A lone arginine stands out among the alanines and leucines at the binding site of this target, a SPOR domain-containing protein from Methyloceanibacter. The binder was a helical minibinder of 94 residues. All structures and binding effects here came from computation, not measurement.

Target: MAEPATETEETQEPAEIAALDPVTLPPAANDGSTRYGIEIGSVAKRDELRPLWREYLTKHAALVAGLQPRRVRAPDNRWRLIAGPFANAQDAEGACSLFKRAERPCAATVYAGDAL

Starting binder: MEKSYDEMMEELADIFFKLFDLLDEEEREEFLEFARKNIYKPGLSYTQNFLAVRMKFFEERYEKRGEEFSPEMKELFEEMEELKKEIIEYAKSR

Predicted starting complex, target first:
Amino acid sequence: MAEPATETEETQEPAEIAALDPVTLPPAANDGSTRYGIEIGSVAKRDELRPLWREYLTKHAALVAGLQPRRVRAPDNRWRLIAGPFANAQDAEGACSLFKRAERPCAATVYAGDAL
Amino acid sequence: MEKSYDEMMEELADIFFKLFDLLDEEEREEFLEFARKNIYKPGLSYTQNFLAVRMKFFEERYEKRGEEFSPEMKELFEEMEELKKEIIEYAKSR
């Protein structure tokens, strides 16, 4: 098993927009970067993900504006809708508080998977 | 009890959810485009940016087309502006 690189070594300075710009940071030579996301839905079939995301765009624009969707296959063969990216876990948890307040499912996770 | 910062953020989010319920489909699409242009502000958390972008949207809309606001939308907009004042006062007390 390859050793995962830790990304918790962020400088004391918060991530600035410029510091988060992929062009202004060196490419991750060691795979240490972690981007965060939120799981905002789970469906049985892959082709149900786009309708779910369209529902978010049409009925929940207040929540999802500015987020990018990804699809992740779960171990139980379900498909998860991930939105993001977020710079840190706290931002992902903040987004989840907003989703839950609007009665939508949310769990902070890794911003993984393929573009929807 | 005095409102916490988190409570004020939650109240502001609730106001925005109500304001968005009053928008029609075209107006929601305008917001989606607005938000793409206004996602990043240096030094703010996601939640702060979330609230700031939505506040900016409605403040600009009020400035340009405020006479078109329904009574319900005007009331919610006024609540938003009052809460904005409370947030600024909270920030000054720190």

That arginine, target R101, formed salt bridges with E10 and D14 on the binder's first helix. Further along that helix, F17 lay against target A62, L63, R101 and A102, and F20 against A62. On binder helix 2, F31 and L32 together covered target L57, A61 and A65, while helix 3 brought Y46, F50 and R54 to the interface. Each variant was built on and compared with the best design so far, which I call the reference.

## Variant 1: Y40K/F50W

If I had to sum up the prediction for Y40K/F50W, it'd be "much worse". Binder F50 had rested on target A62, L63 and L98, whereas loop residue Y40 had no lasting contact. The variant could not be placed reliably, so neither mutation could be singled out.

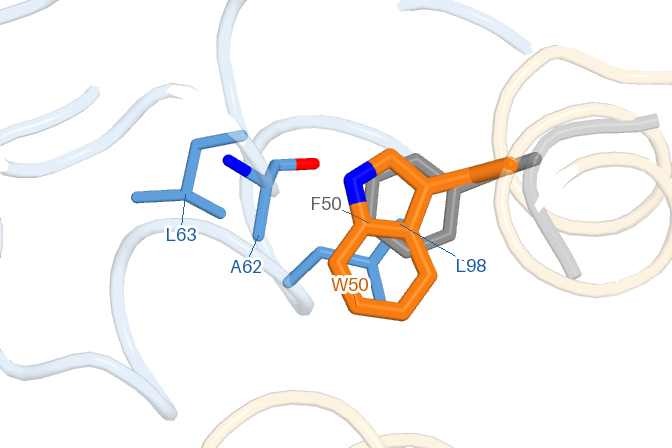
F50W on the reference pose, with the old side chain gray, the new one orange, and target A62, L63 and L98 blue. Here and below, any dashes link polar atoms that lie close in one sampled model; the text goes by what most predictions agree on, which may be fewer bonds.

## Variant 2: F17L/R54T

After F17L/R54T, the binder was predicted to bind far more loosely. Leucine kept target R101 and A102 but lost A62 and L63, and threonine gave up R54's hydrogen bond to the target A62 backbone. The binder shifted and found other contacts, which apparently did not compensate.

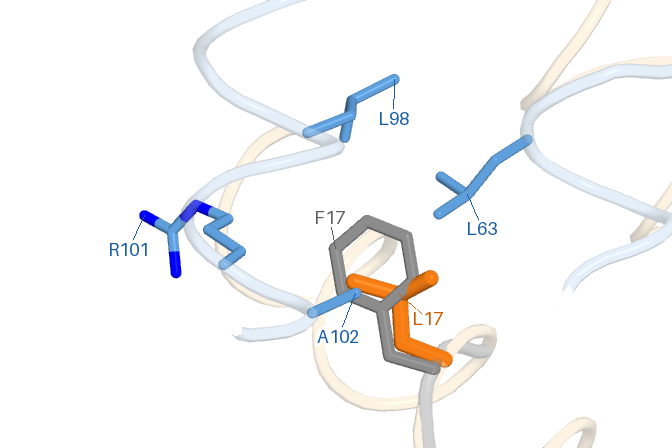
F17L beside target L63, L98, R101 and A102, with the old binder laid onto the new pose.

## Variant 3: K41V/Y46R

Taken as a pair, K41V/Y46R appeared to strongly disfavor modelled binding. Binder Y46 had nestled among target L67, F86, D91, A95 and L98, while loop residue K41 had no regular partner. No dependable pose emerged, perhaps because a charged arginine suited that mostly nonpolar patch poorly.

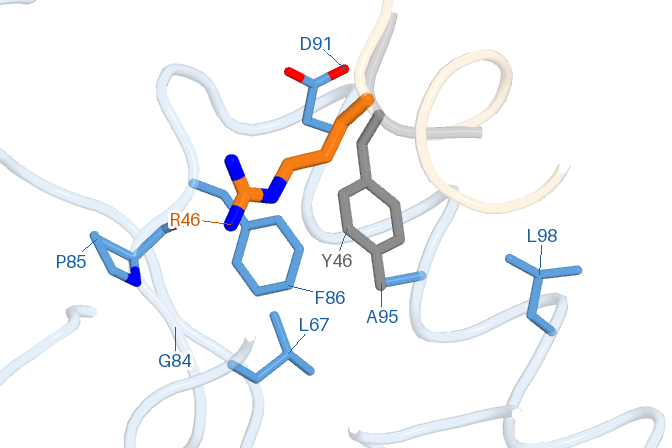
Y46R on the reference pose, near target L67, F86, D91, A95 and L98.

## Variant 4: F50R/R54I

Put simply, F50R/R54I was predicted to make the binder stick much less tightly. It put a charge where F50 had met target A62, L63 and L98, and removed the side chain that hydrogen-bonded to A62. Either helix 3 change could explain why no convincing complex formed.

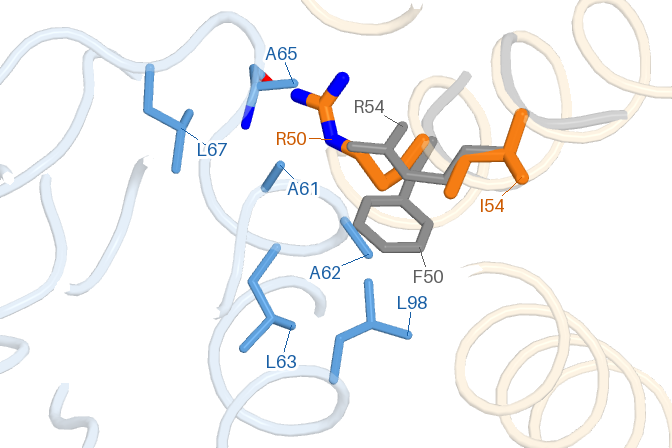
F50R/R54I on the reference pose, near target A62, L63, A65 and L98.

## Variant 5: I39V/Y46L/F50E

Summary for I39V/Y46L/F50E: a large predicted setback. Loop residue I39 had made no consistent contact, but both aromatic rings had leaned on target L98. The binder's placement became uncertain, and I suspect the cost lay in losing those rings and bringing a carboxylate to a greasy surface.

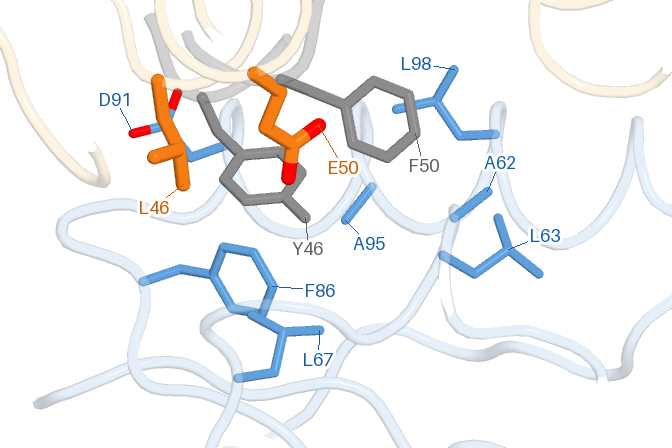
Y46L/F50E on the reference pose, facing target A62, L63, F86 and L98.

## Variant 6: E10S/A35L

Once E10S/A35L was introduced, the design became a far weaker binder in the prediction, with no clear pose. Serine could not keep E10's salt bridge to target R101, and leucine added bulk where A35, on helix 2, had only grazed target A65. Crowding was possible, but the two effects were not separated.

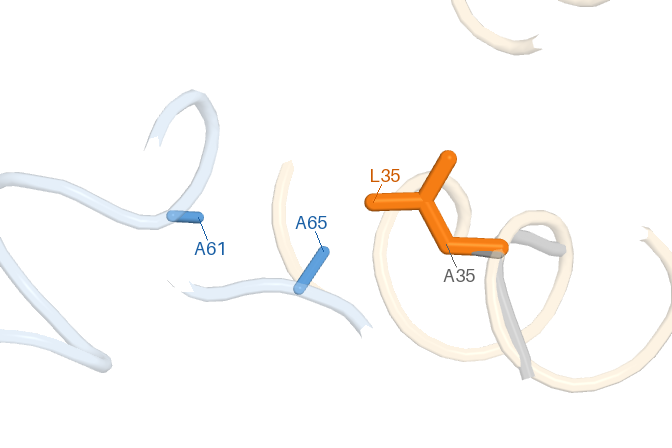
A35L on the reference pose, next to target A61 and A65.

## Variant 7: F20Y/P42H

My short description of the F20Y/P42H prediction would be "far worse". Binder F20 had touched target A62, but the variant docked differently, with neither the tyrosine nor loop residue H42 holding a contact. A larger, more polar ring may have fitted poorly against that alanine.

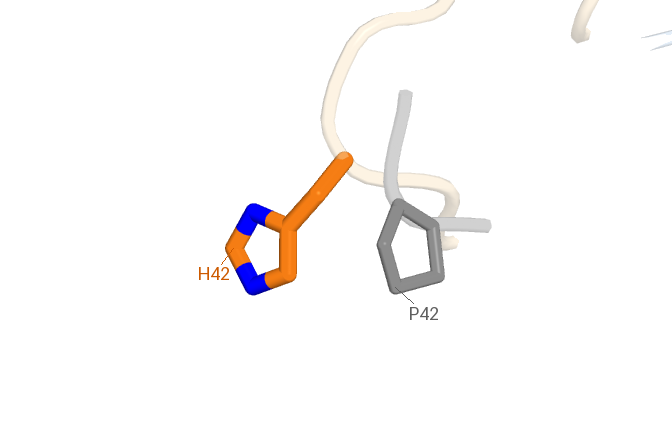
P42H with the old binder laid onto the new pose and no target residue close enough to draw.

## Variant 8: E10Q/Y46L

After E10Q/Y46L, much looser binding was expected, and the pose was unresolved. Glutamine removed a charge that had paired with target R101. Leucine probably filled the patch around target F86, A95 and L98 less fully than the broad tyrosine ring had.

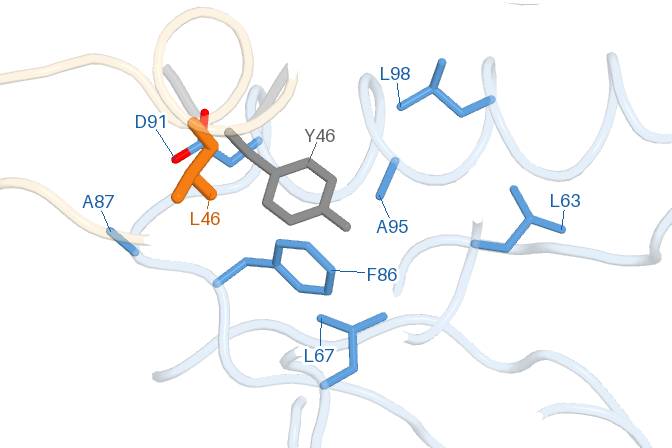
Y46L on the reference pose, among target L67, F86, D91, A95 and L98.

## Variant 9: P42Y/Y46W

Taken together, P42Y/Y46W appeared to weigh heavily against predicted binding. No trustworthy pose remained. Tryptophan may have been too bulky for Y46's place between target L67, F86 and L98, though replacing P42, which had no stable contact, could also have altered the preceding binder loop.

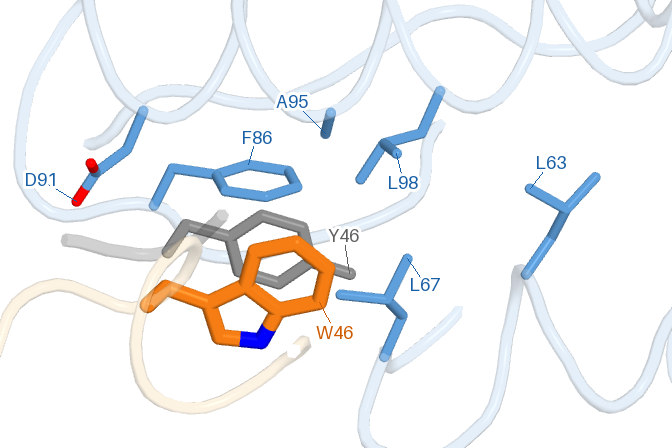
Y46W on the reference pose, against target L67, F86, D91, A95 and L98.

## Variant 10: E10D/A13G/K41E

In plain terms, E10D/A13G/K41E left the modelled binder holding on far less tightly, without a settled position. Aspartate shortened the reach toward target R101, glycine removed a light touch on target L98, and K41E reversed a loop charge. Glycine might also have loosened helix 1, but the cause stayed open.

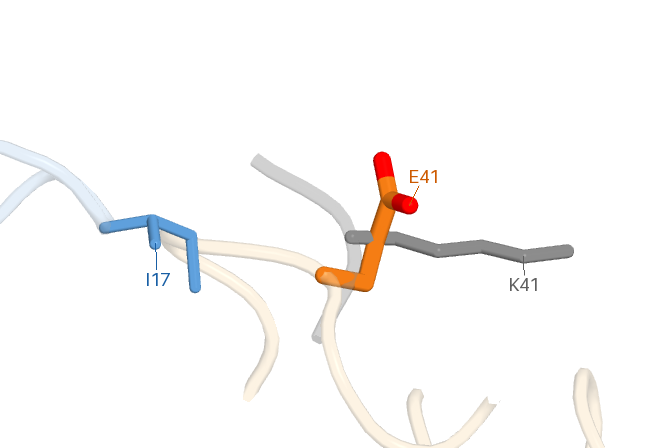
K41E on the reference pose, with target I17.

## Variant 11: F20W/A35S/K41E

The computed verdict on F20W/A35S/K41E: a setback. In a different pose, tryptophan lost F20's contact with target A62, while binder S35 and E41 merely brushed target A62 and I17, respectively. Again a larger ring at position 20 accompanied a rearrangement, hinting at limited room.

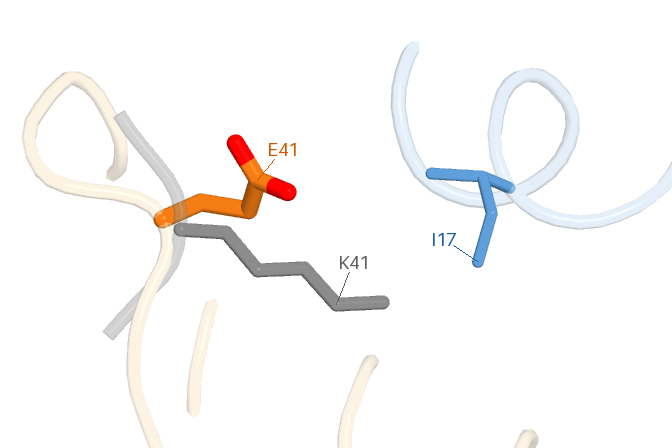
K41E near target I17, with the old binder laid onto the new pose.

## Variant 12: L32G/Y46F

With L32G/Y46F in place, the binder became much weaker by prediction and could not be docked with confidence. Glycine erased the side chain that had covered target L57, A61 and A65, and may have destabilized helix 2. Y46F removed only a hydroxyl, whose importance this pairing could not reveal.

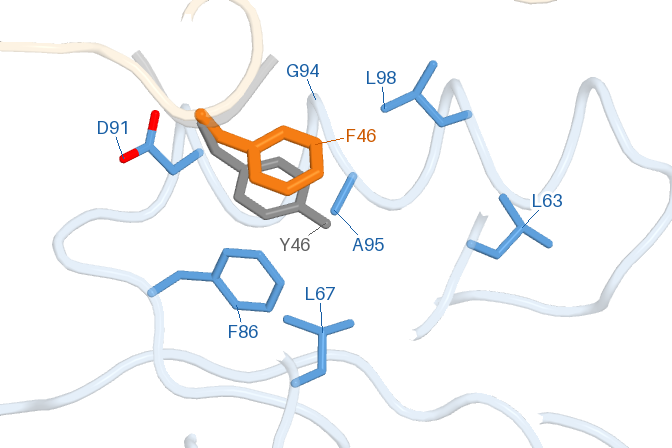
Y46F on the reference pose, near target L67, F86, D91, A95 and L98.

## Variant 13: R28H/I39P

If I had one word for the R28H/I39P prediction, it'd be "better". On helix 2, R28 had only skimmed target T58, whereas histidine hydrogen-bonded to the T58 backbone and sat against target K59 and A61. The compact polar ring plausibly suited this stretch of exposed backbone, although P39 could have helped by stiffening its loop without any steady contact.

The pose shifted, separating binder F17 from target A62 and binder F50 from target L63. Both mutations were carried forward into the new reference.

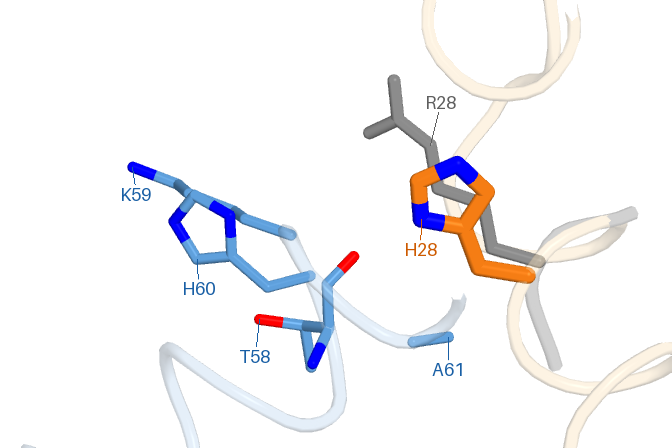
R28H beside target T58, K59, H60 and A61, with the old binder laid onto the new pose.

## Variant 14: D14E/K84Q

After D14E/K84Q, the modelled binder held far more loosely. Glutamate kept the salt bridge to target R101 but not aspartate's close packing, while position 84 on helix 4 had no persistent contact either way. As the pose moved, binder H28 lost its hydrogen bond and its contact with target A61, and E10 stopped packing against R101. The longer acid may have nudged the binder out of register, despite new helix 3 contacts with target L63 and L98.

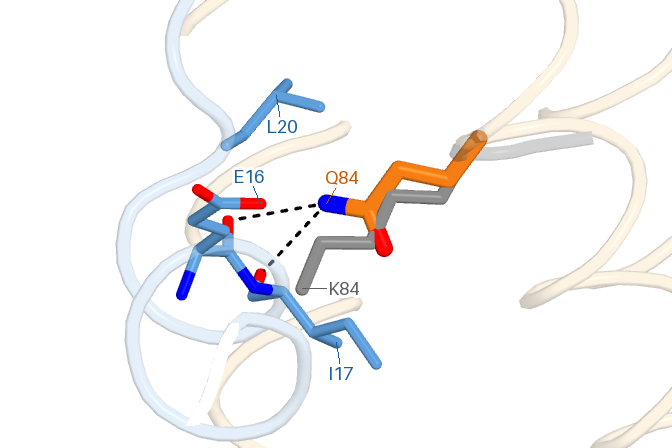
K84Q near target E16, I17 and L20, with the old binder laid onto the new pose.

## Variant 15: F50V/E59M

As a pair, F50V/E59M appeared to sharply disfavor computed binding, leaving no credible pose. Binder E59 had not engaged the target, so I suspect the valine. It was probably too short to replace F50 against target A62 and L98, and its branched shape is less suited to a helix.

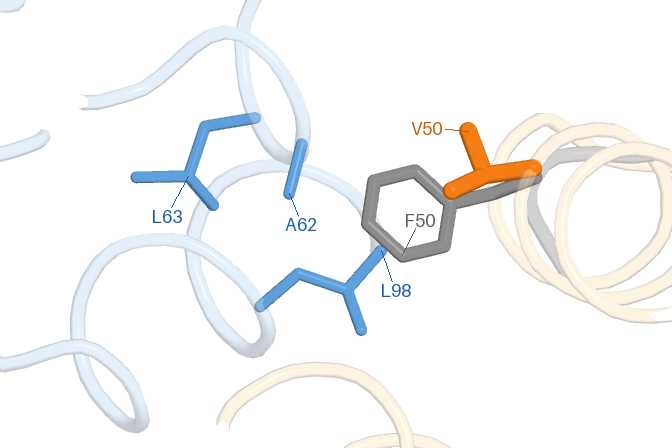
F50V on the reference pose, facing target A62, L63 and L98.

## Variant 16: N38S/Y40I/A91L

Put simply, N38S/Y40I/A91L made the predicted grip much weaker. In the binder loop, position 38 stayed unengaged and Y40's faint contact with target A65 disappeared. The pose shifted, and L91 on helix 4 met target L20. These small contact changes did not explain so large a drop.

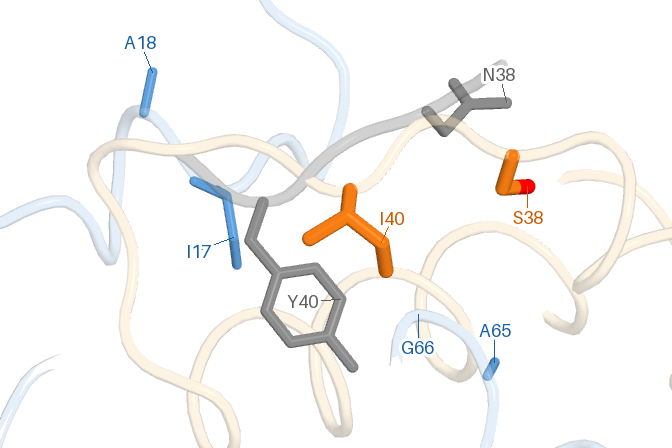
N38S/Y40I with target I17, A18, A65 and G66.

## Variant 17: Q48E/F50W/R94Q

Summary for Q48E/F50W/R94Q: a predicted improvement. In a shifted pose, tryptophan kept the packing against target A62 and L98 and added a hydrogen bond to the A62 backbone, something phenylalanine cannot offer without an indole NH. Binder positions 48 and 94 had no sustained contact before or after, making W50 the likeliest contributor, though unproven.

The same tryptophan had fared badly in variant 1, so its companions or the background evidently mattered. All three mutations joined the reference.

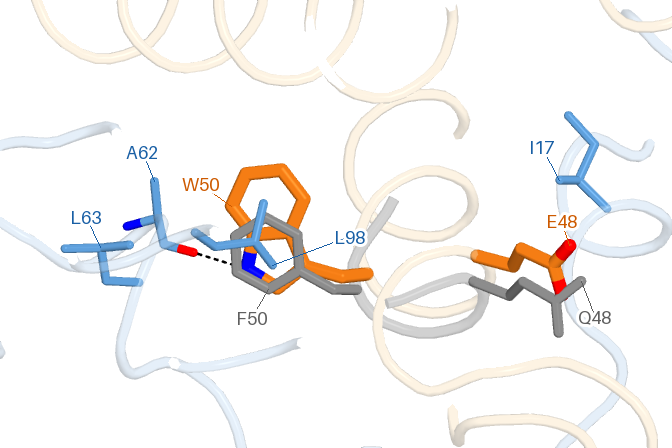
Q48E/F50W with target I17, A62, L63 and L98.

## Variant 18: E10G/F17L

Once E10G/F17L was introduced, the design became a tighter binder in the model. Glycine gave up E10's salt bridge and packing with target R101, and hydrogen-bonded to it through the binder backbone. Leucine retained target R101 and A102 but lost L63. The pose shifted, costing binder D14 its packing on R101 and binder H28 its bond to target T58.

This mostly subtractive change did not readily explain the gain, although smaller side chains might have let helix 1 settle more comfortably. F17L had also been part of the poor variant 2, another sign that context mattered. Both mutations entered the reference.

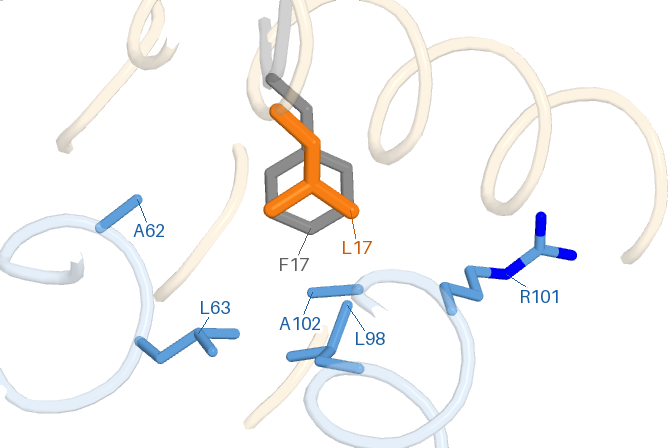
F17L with target A62, L63, L98, R101 and A102.

## Variant 19: Y40I/G43E

In a word, the prediction for Y40I/G43E was "neutral". Neither loop position had held a regular contact, and after a shift in pose, the isoleucine only grazed target L25. Little seemed gained or lost, and the reference stayed unchanged.

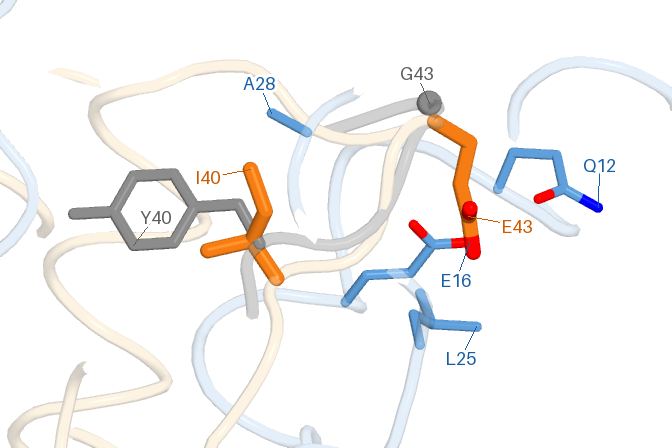
Y40I/G43E near target Q12, E16, L25 and A28, with the old binder laid onto the new pose.

The best design overall was variant 18, carrying E10G/F17L/R28H/I39P/Q48E/F50W/R94Q. It was predicted to bind far better than the starting design, with a confidently modelled interface.

Final binder: MEKSYDEMMGELADIFLKLFDLLDEEEHEEFLEFARKNPYKPGLSYTENWLAVRMKFFEERYEKRGEEFSPEMKELFEEMEELKKEIIEYAKSQ

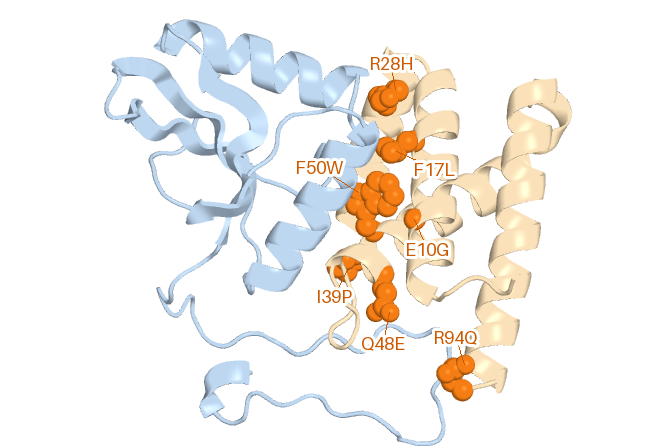
The final complex, with the target pale blue, the binder pale orange, and side chains that differ from the start as orange spheres.

For this target, the predictions favored nonpolar packing edged with hydrogen bonds to the target's backbone. On binder helix 3, that meant tyrosine at 46 against target F86, D91, A95 and L98, a large aromatic at 50, and arginine at 54, with both W50 and R54 bonding to the target A62 backbone. On helix 2, they favored a compact polar ring, H28, which finally lay along target T58 to A61 and bonded to the K59 backbone, beside hydrophobic F31 and L32. On helix 1, the preferred design kept a short acid, D14, for target R101, with nonpolar L17 and F20 nearby, and did not need a second acid at 10.

Since every variant combined mutations, the warnings remain inferences. The predictions argued against replacing binder Y46, putting a charged or small residue at 50, enlarging F20, lengthening D14, or stripping away the contacts of L32 and R54.